# Fitting a helical minibinder to a barstar domain

How can a small helical protein bind a surface crowded with carboxylates? Acidic side chains are well solvated, so covering them costs energy unless the binder supplies positive charge or hydrogen bonds in return. The nonpolar patches among them need a fitting shape as well. Our target, a barstar (barnase inhibitor) domain-containing protein from Bacillota, poses both problems. Every structure and binding effect here is computed, and however reasonable it looks, none has been measured.

Target sequence: MSEEIKNIIQYITNKDLVSIKMKLKSNDKIHIVELDGTYIKSWEDYICEIQNRFKFPTSCLDSVDRYLDWMRDLEWLDKEEFVLIINHFNDFCNDNPKIKEEIISDYENVILPFWQDEVKNVVVDGKAKHFLVYLVG

Starting binder: QIEEFKRKILAIAQEFYREYPLTPKQQKKFEKIVDYAQRQLLKNGGRYADSLFMFLRRRFKRRVKSFQRLKKEQ

A model of the two together, with the target as the first chain:
């Protein structure tokens, strides 16, 4: 494995996911969020799941800005690594492809690069951390 | 529209400079946060501007708290 952090979105199979989860389950320093795309149809569905699973200090149902701010914080989790798994990704927001694309774009353009490249300059005592996204089809 | 958002980022920073006098060394740490916000605005456009304003205010508040904690421990 590279010593350098590289936060990317990966499109994987269920077979790949089994291997990944086996490697992850032995490490209590990793925060794992697993979503079921069959039950997430809208922005509200997504945000309800994310704020609960990432244990946001305040609700972000009414604010994309607060969602993005909390996703660039996560200090309350006290973890060294973050993993998002979206199962049944073909079903995830499938009636709202623009919302689906915007969610993924926010990970690519804001969240993942922040944890890879910027957190050390912005956050008091900040350290780069892995934030990995697996889209399972 | 980008120039207007750039000016607002600096205005937010000036609010904090007026309220919390900083040493030159402390101010350089704030400047890194301002630089991040400006770079994100240029990279991603105005779509994220409001998010950057909220983020900036919170990161400045946290940085001030850290400076005050260190001063108190002296």
């Amino acid at each position: 494995m590279s010593e350098e952090i590289k936060n990317i979105i990966q499109y994987i199979t269920n077979k790949d996911l089994v291997s990944i989860k086996m490697k992850l389950k032995s490490n209590d320093k990793i925060h794992i969020v697993e979503l079921d795309g069959t039950y997430i149809k809208s922005w509200e569905d997504y945000i309800c799941e994310i704020q609960n699973r990432f244990k946001f200090p305040t609700s972000c149902l009414d604010s994309v800005d607060r969602y993005l701010d909390w996703m660039r914080d996560l200090e309350w989790l006290d973890k060294e690594e973050f993993v998002l798994i979206i199962n049944h990704f073909n079903d995830f927001c499938n009636d709202n492809p623009k919302i689906k694309e915007e969610i993924i774009s926010d990970y690519e353009n804001v969240i993942l690069p922040f944890w890879q490249d910027e957190v050390k300059n912005v956050v008091v005592d900040g350290k780069a951390k892995h934030f990995l996204v697996y889209l399972v089809g | 529209q980008i120039e207007e958002f750039k000016r607002k980022i600096l205005a937010i920073a000036q609010e904090f400079y007026r309220e919390y006098p900083l040493t030159p060394k402390q101010q350089k740490k704030f400047e890194k946060i301002v630089d991040y916000a400006q770079r994100q605005l240029l990279k991603n456009g105005g779509r994220y501007a409001d998010s950057l304003f909220m983020f900036l205010r919170r990161r400045f508040k946290r940085r001030v708290k850290s400076f005050q904690r260190l001063k108190k421990e002296q």

The binder meets the target with helix 2 (including positions 32–44) and helix 3 (including 47–66). Edited residues always belong to the binder, and the partners they touch belong to the target. Each candidate is built from and compared with the reference, the best design so far, initially the starting binder.

## D50→F and R58→Q

Binder D50 sits near the like charge of target D65. R58 forms salt bridges with D69 and D73, hydrogen-bonds to the D69 backbone and packs against W70. The candidate ranks far worse, with no reliable binding pose. Any relief of repulsion at position 50 is probably outweighed by losing the arginine's charge.

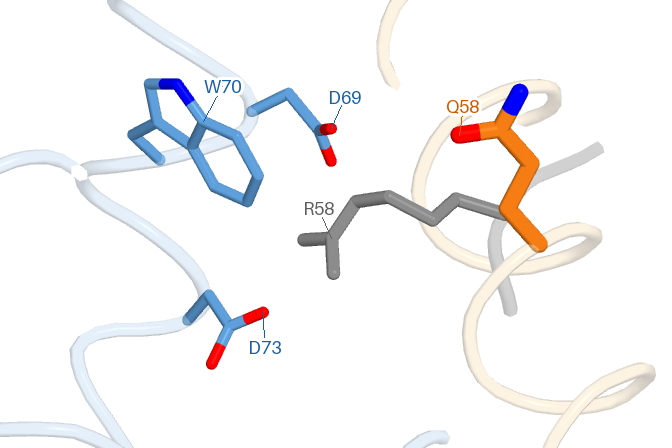
R58→Q overlaid on the reference pose near D69, W70 and D73, with the old side chain gray, the new one orange and target residues blue. Dashes in these pictures mark polar contacts in a single prediction; some don't hold up in repeat predictions, and the text doesn't count them.

## Y48→F, L52→H and R59→K

Y48 lies against target L68 and V110 and hydrogen-bonds to D106. L52 grazes R72, while R59 pairs with D73 and rests on V122 and V123. This is a much poorer predicted binder, and its placement is uncertain. Phenylalanine lacks the hydroxyl that suits D106, one possible cause among these edits.

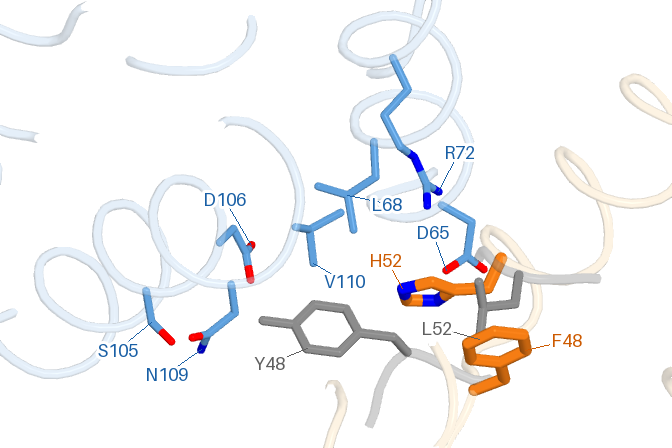
Y48→F and L52→H on the reference pose, with target L68, R72, D106 and V110.

## F55→Y and R58→A

F55 nestles against target R72, F114 and V122, beside R58 and its acidic partners. The pair is predicted to impair binding severely, and no trustworthy complex emerges. Alanine cannot form salt bridges, and tyrosine may push a hydroxyl into a largely nonpolar contact.

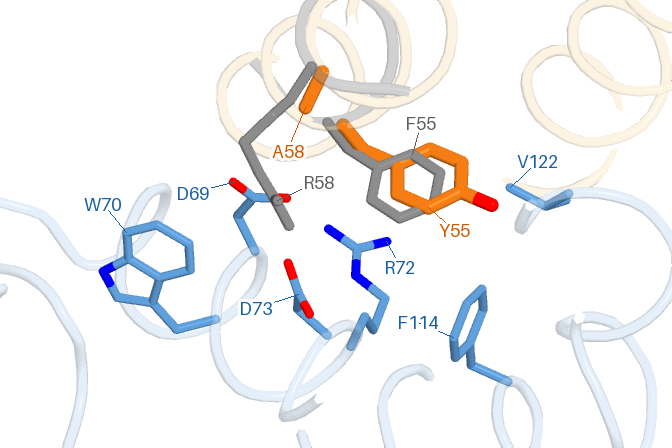
F55→Y and R58→A on the reference pose, with target D69, D73, F114 and V122.

## K43→N, R47→E and D50→Y

K43 brushes target N109 and P113, R47 pairs with D106, and D50 neighbors D65. The candidate comes out far behind in the prediction, without a dependable pose. The charge reversal at 47 is a likely culprit, since it would turn attraction to D106 into repulsion.

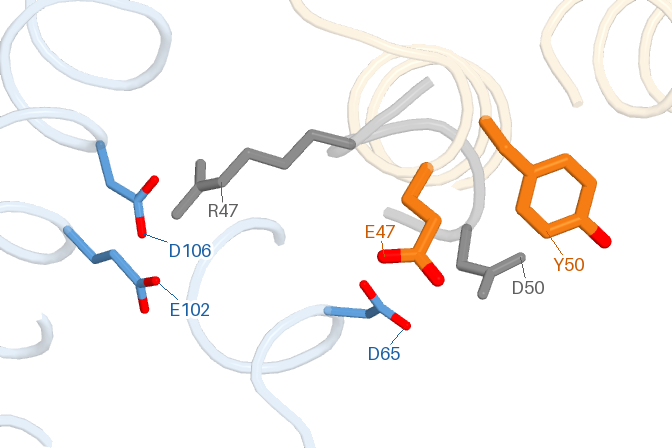
R47→E and D50→Y on the reference pose, near target D65, E102 and D106.

## K43→V and F55→E

These edits replace the peripheral K43 and the ring that covers target F114 and V122. They are predicted to be strongly deleterious. The binder adopts a different pose, with E55 against V123 and V43 making no lasting contact. A carboxylate is presumably too costly to bury where the ring sat.

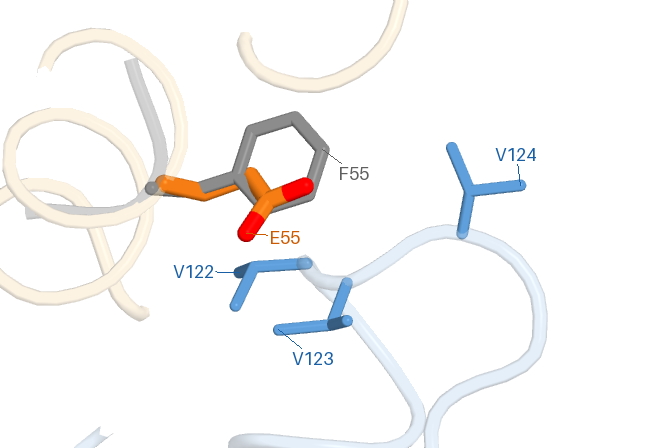
F55→E near target V122, V123 and V124, with the old binder overlaid on the new pose.

## Y36→R, R58→G and R63→H

Y36 hydrogen-bonds to target R72 and packs against F114, E118 and V122. R58 engages D69 and D73, and R63 bonds to the V122 backbone and touches V124. The candidate ranks much worse and cannot be placed with confidence. Arginine at 36 could repel R72, while glycine removes salt bridges and may weaken helix 3.

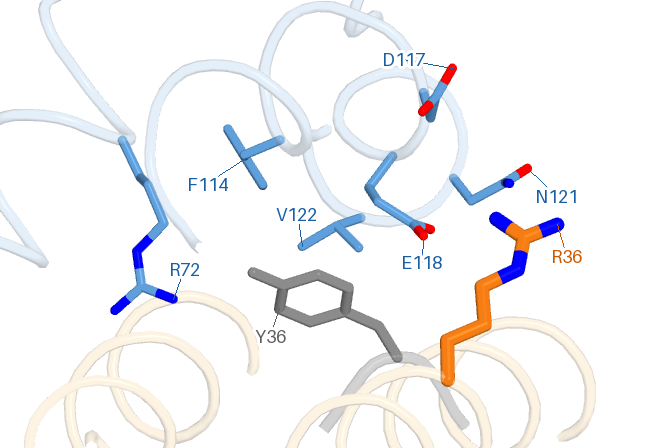
Y36→R on the reference pose, with target R72, F114, E118 and V122.

## K43→R, M54→L and R59→Y

K43 is barely engaged, M54 lies across target D65 and R66, and R59 links D73 with V122 and V123. Predicted binding is greatly impaired, leaving no credible pose. Tyrosine cannot supply a positive charge to D73, which may be part of the reason.

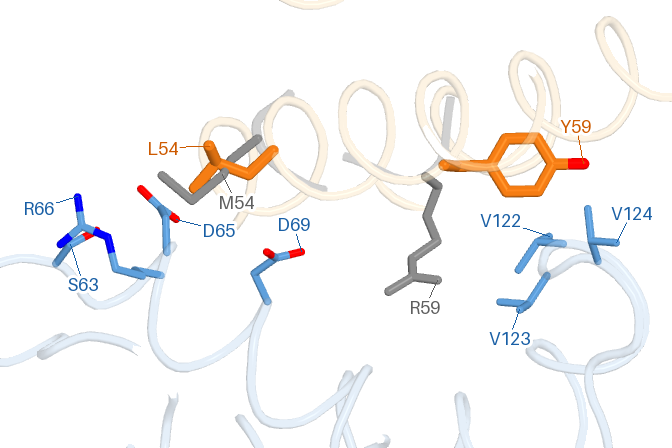
R59→Y and M54→L, with target D65, R66, V122 and V123.

## I33→V, Q40→H and R63→H

I33 touches target V122, Q40 skims N109 and E118, and R63 meets the V122 backbone and V124. This candidate is a better predicted binder and becomes the reference, carrying all three edits forward.

V33 and H63 preserve their predecessors' contacts, and H40 lightly touches R72, N109 and V110. Binder N44 loses its hydrogen bond to the N109 backbone. The contacts do not explain the gain, although they suggest that position 63 can do its job without arginine.

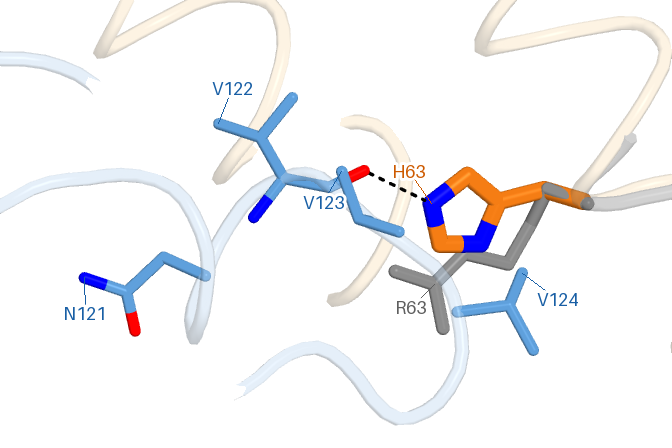
R63→H beside target V122, V123 and V124.

## F5→D, F55→L and R62→K

F5, in helix 1, has no stable target contact. F55 packs against R72, F114 and V122, and R62 pairs with D73 and E75. The candidate falls far behind in the prediction. K62 keeps both acidic partners, but L55 retains only R72. Lost nonpolar packing is a likely cause, though D5 could also disturb the binder's fold.

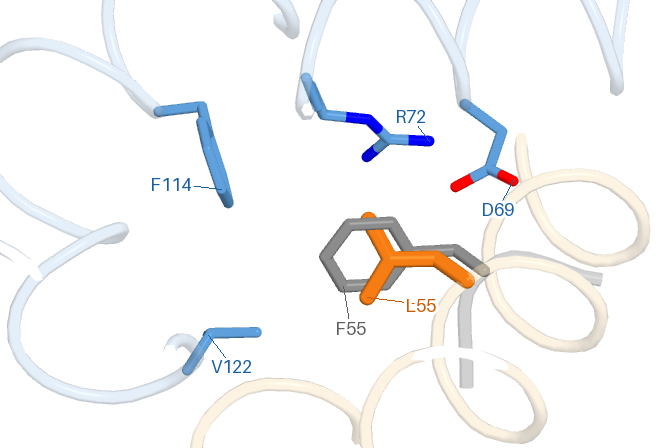
F55→L, with target R72, F114 and V122.

## N44→F and R62→K

N44 now only grazes target N109, while R62 pairs with D73 and E75. Together the edits are predicted to improve binding, and both enter the new reference.

F44 packs against N109, and K62 keeps only the E75 salt bridge. New hydrogen bonds join binder H40 to the N109 backbone, R47 to S105 and Y48 to N109. The ring may help seat this end of the binder, but its effect is not separated from the lysine's.

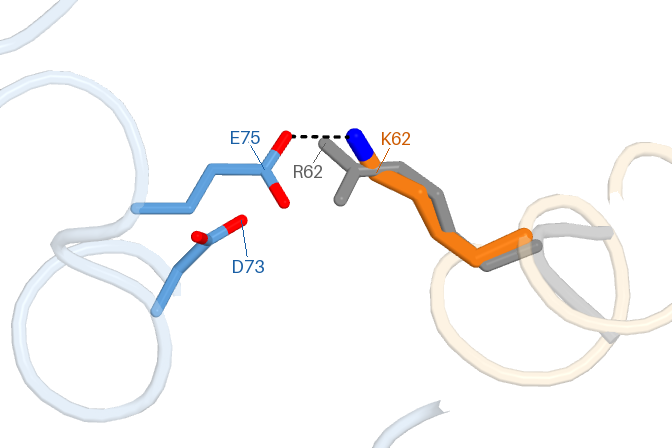
R62→K near target D73 and E75.

## K8→R, M54→L and R59→N

K8 lies outside the interface, M54 covers target D65 and R66, and R59 contacts D73, V122 and V123. The result is a far poorer predicted binder. L54 keeps its packing and adds D69, but N59 loses the salt bridge and scarcely reaches the valines. The R47–S105 and Y48–N109 bonds also vanish. Asparagine is probably too short, as well as uncharged.

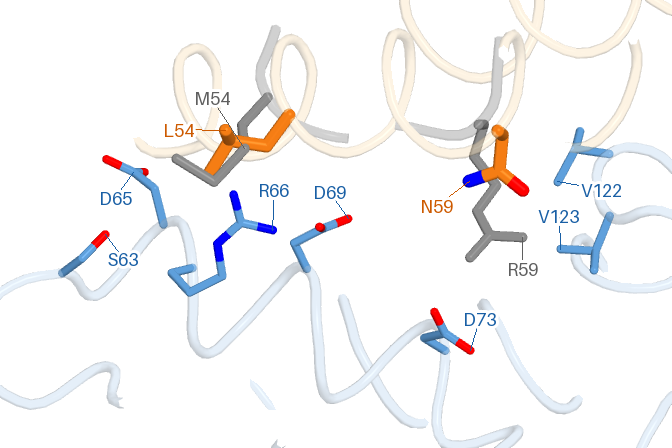
M54→L and R59→N, with target D65, D69, D73 and V122.

## K32→N, F44→R and L52→H

K32 rests on target N121 and F44 on N109, while L52 just touches R72. The candidate ranks far worse. N32 gains a hydrogen bond to the N121 backbone, R44 pairs with D106, and H52 still grazes R72. However, binder H40 and R47 lose their bonds to N109 and S105, and Y48 stops packing on D106. The new polar contacts may come at the expense of a better arrangement.

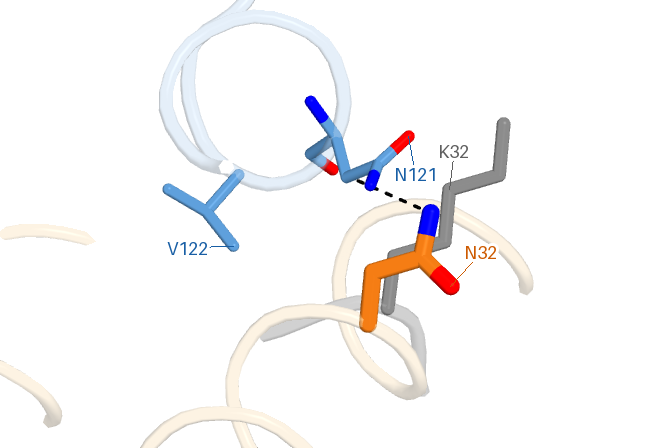
K32→N beside target N121 and V122.

## F55→M and R58→K

F55 covers target R72, F114 and V122. R58, though near the positive R66, grips D69, W70 and D73. These chemically mild edits are predicted to be highly deleterious. M55 touches only R72. K58 keeps the salt bridges but loses the packing and backbone hydrogen bond, and binder R59 lets go of D73. Charge and hydrophobicity alone seem unable to replace flat guanidinium and phenyl groups.

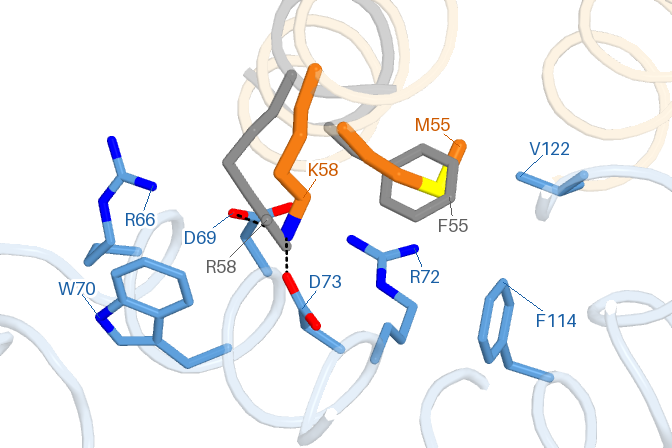
R58→K and F55→M, with target D69, W70, D73 and F114.

## R47→L, M54→Y and R58→K

R47 bonds to target S105 and D106, M54 lies on D65 and R66, and R58 holds D69 and D73. The candidate comes out well behind in the prediction, a large drop with no convincing pose. Leucine cannot pair with D106, tyrosine may crowd the surface, and lysine may again lose arginine's packing.

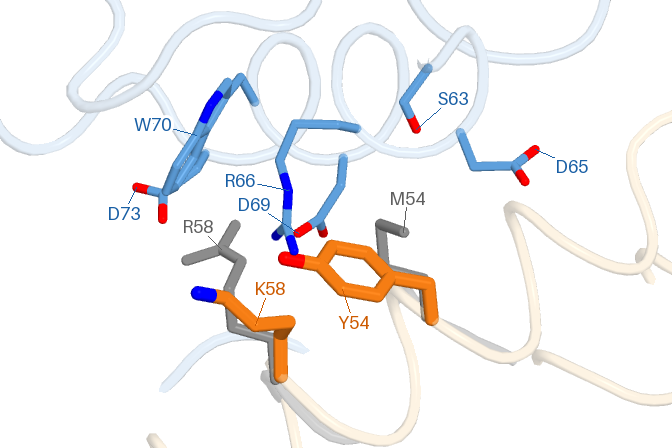
R58→K and M54→Y on the reference pose, with target D65, R66, D69 and D73.

## R39→Q, F55→H and R58→I

R39 pairs with target E118, F55 covers F114 and V122, and R58 pairs with D69 and D73. The edits are predicted to impair binding greatly, and the pose is unresolved. Removing positive charge from separate acidic patches while making the ring more polar plausibly weakens the whole interface.

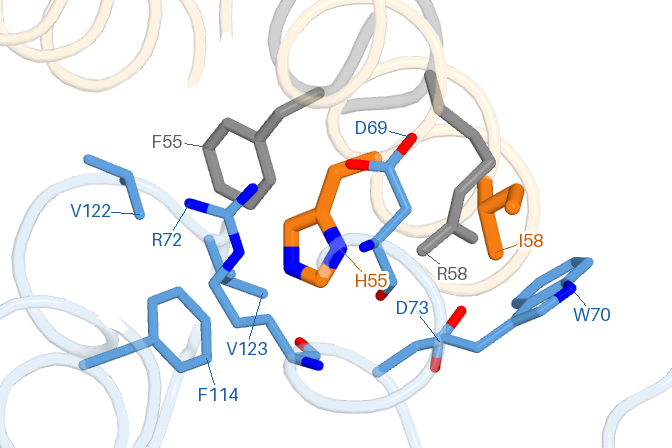
F55→H and R58→I, with target D69, D73, F114 and V122.

## V33→K, F44→A and S51→A

V33 touches target V122 and F44 touches N109. S51 hydrogen-bonds to R72 and, through its backbone, to D65. This is a much poorer predicted binder, lacking a reliable pose. The alanines remove a ring and a hydroxyl, and lysine brings charge to a nonpolar contact, so any of them could contribute.

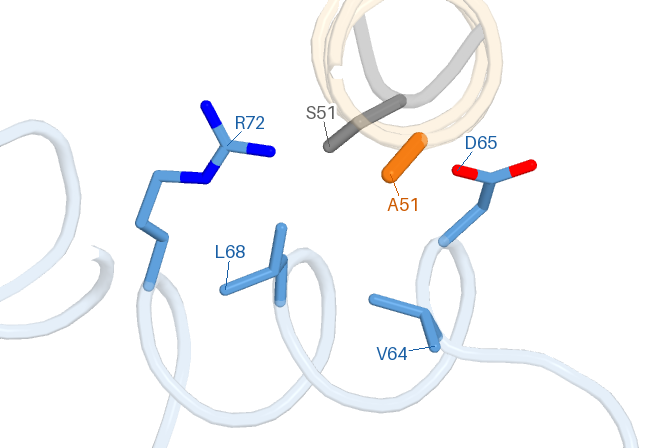
S51→A on the reference pose, with target D65, L68 and R72.

## D50→N, L52→I and R58→I

D50 lies near target D65, L52 skims R72, and R58 engages D69, W70 and D73. The candidate ranks far worse. N50 removes the like-charge pairing, and it and I52 make only glancing contacts. I58 merely packs on D69, while binder R59 loses D73. Leaving those aspartates without their arginine partners probably dominates.

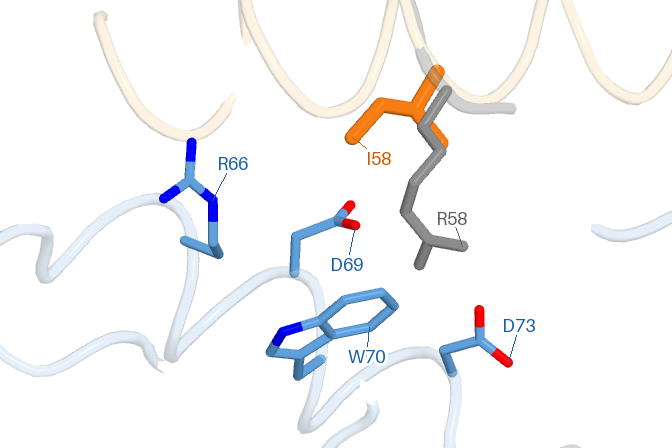
R58→I, with target R66, D69, W70 and D73.

## What this target asks of a binder

The best design carries I33→V, Q40→H, N44→F, R62→K and R63→H. It ranks far better than the start, and its interface is predicted with confidence.

Final binder: QIEEFKRKILAIAQEFYREYPLTPKQQKKFEKVVDYAQRHLLKFGGRYADSLFMFLRRRFKKHVKSFQRLKKEQ

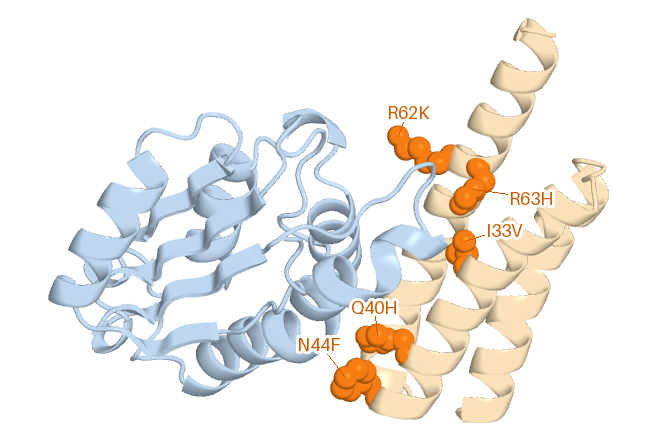
The final complex, with the target pale blue, the binder pale orange and side chains that differ from the start as orange spheres.

The predictions favor arginine at binder positions 58 and 59, facing target D69 and D73, and phenylalanine at 55 against R72, F114 and V122. Every candidate altering one of these ranks far worse, although each also carries other edits.

Around this center, the favored design uses tyrosines at 36 and 48 to combine packing with hydrogen bonding, serine at 51 to reach R72 and methionine at 54 to cover D65 and R66. R39 and R47 meet target E118 and D106. The edges appear more adaptable, accepting V33 against V122, H40 and F44 at N109, K62 at E75 and H63 at V122 and V124.

The predictions argue against neutralizing or reversing the charges that face the target's acids, putting polar groups on its nonpolar patch, and assuming that a chemically similar side chain will fill the same space.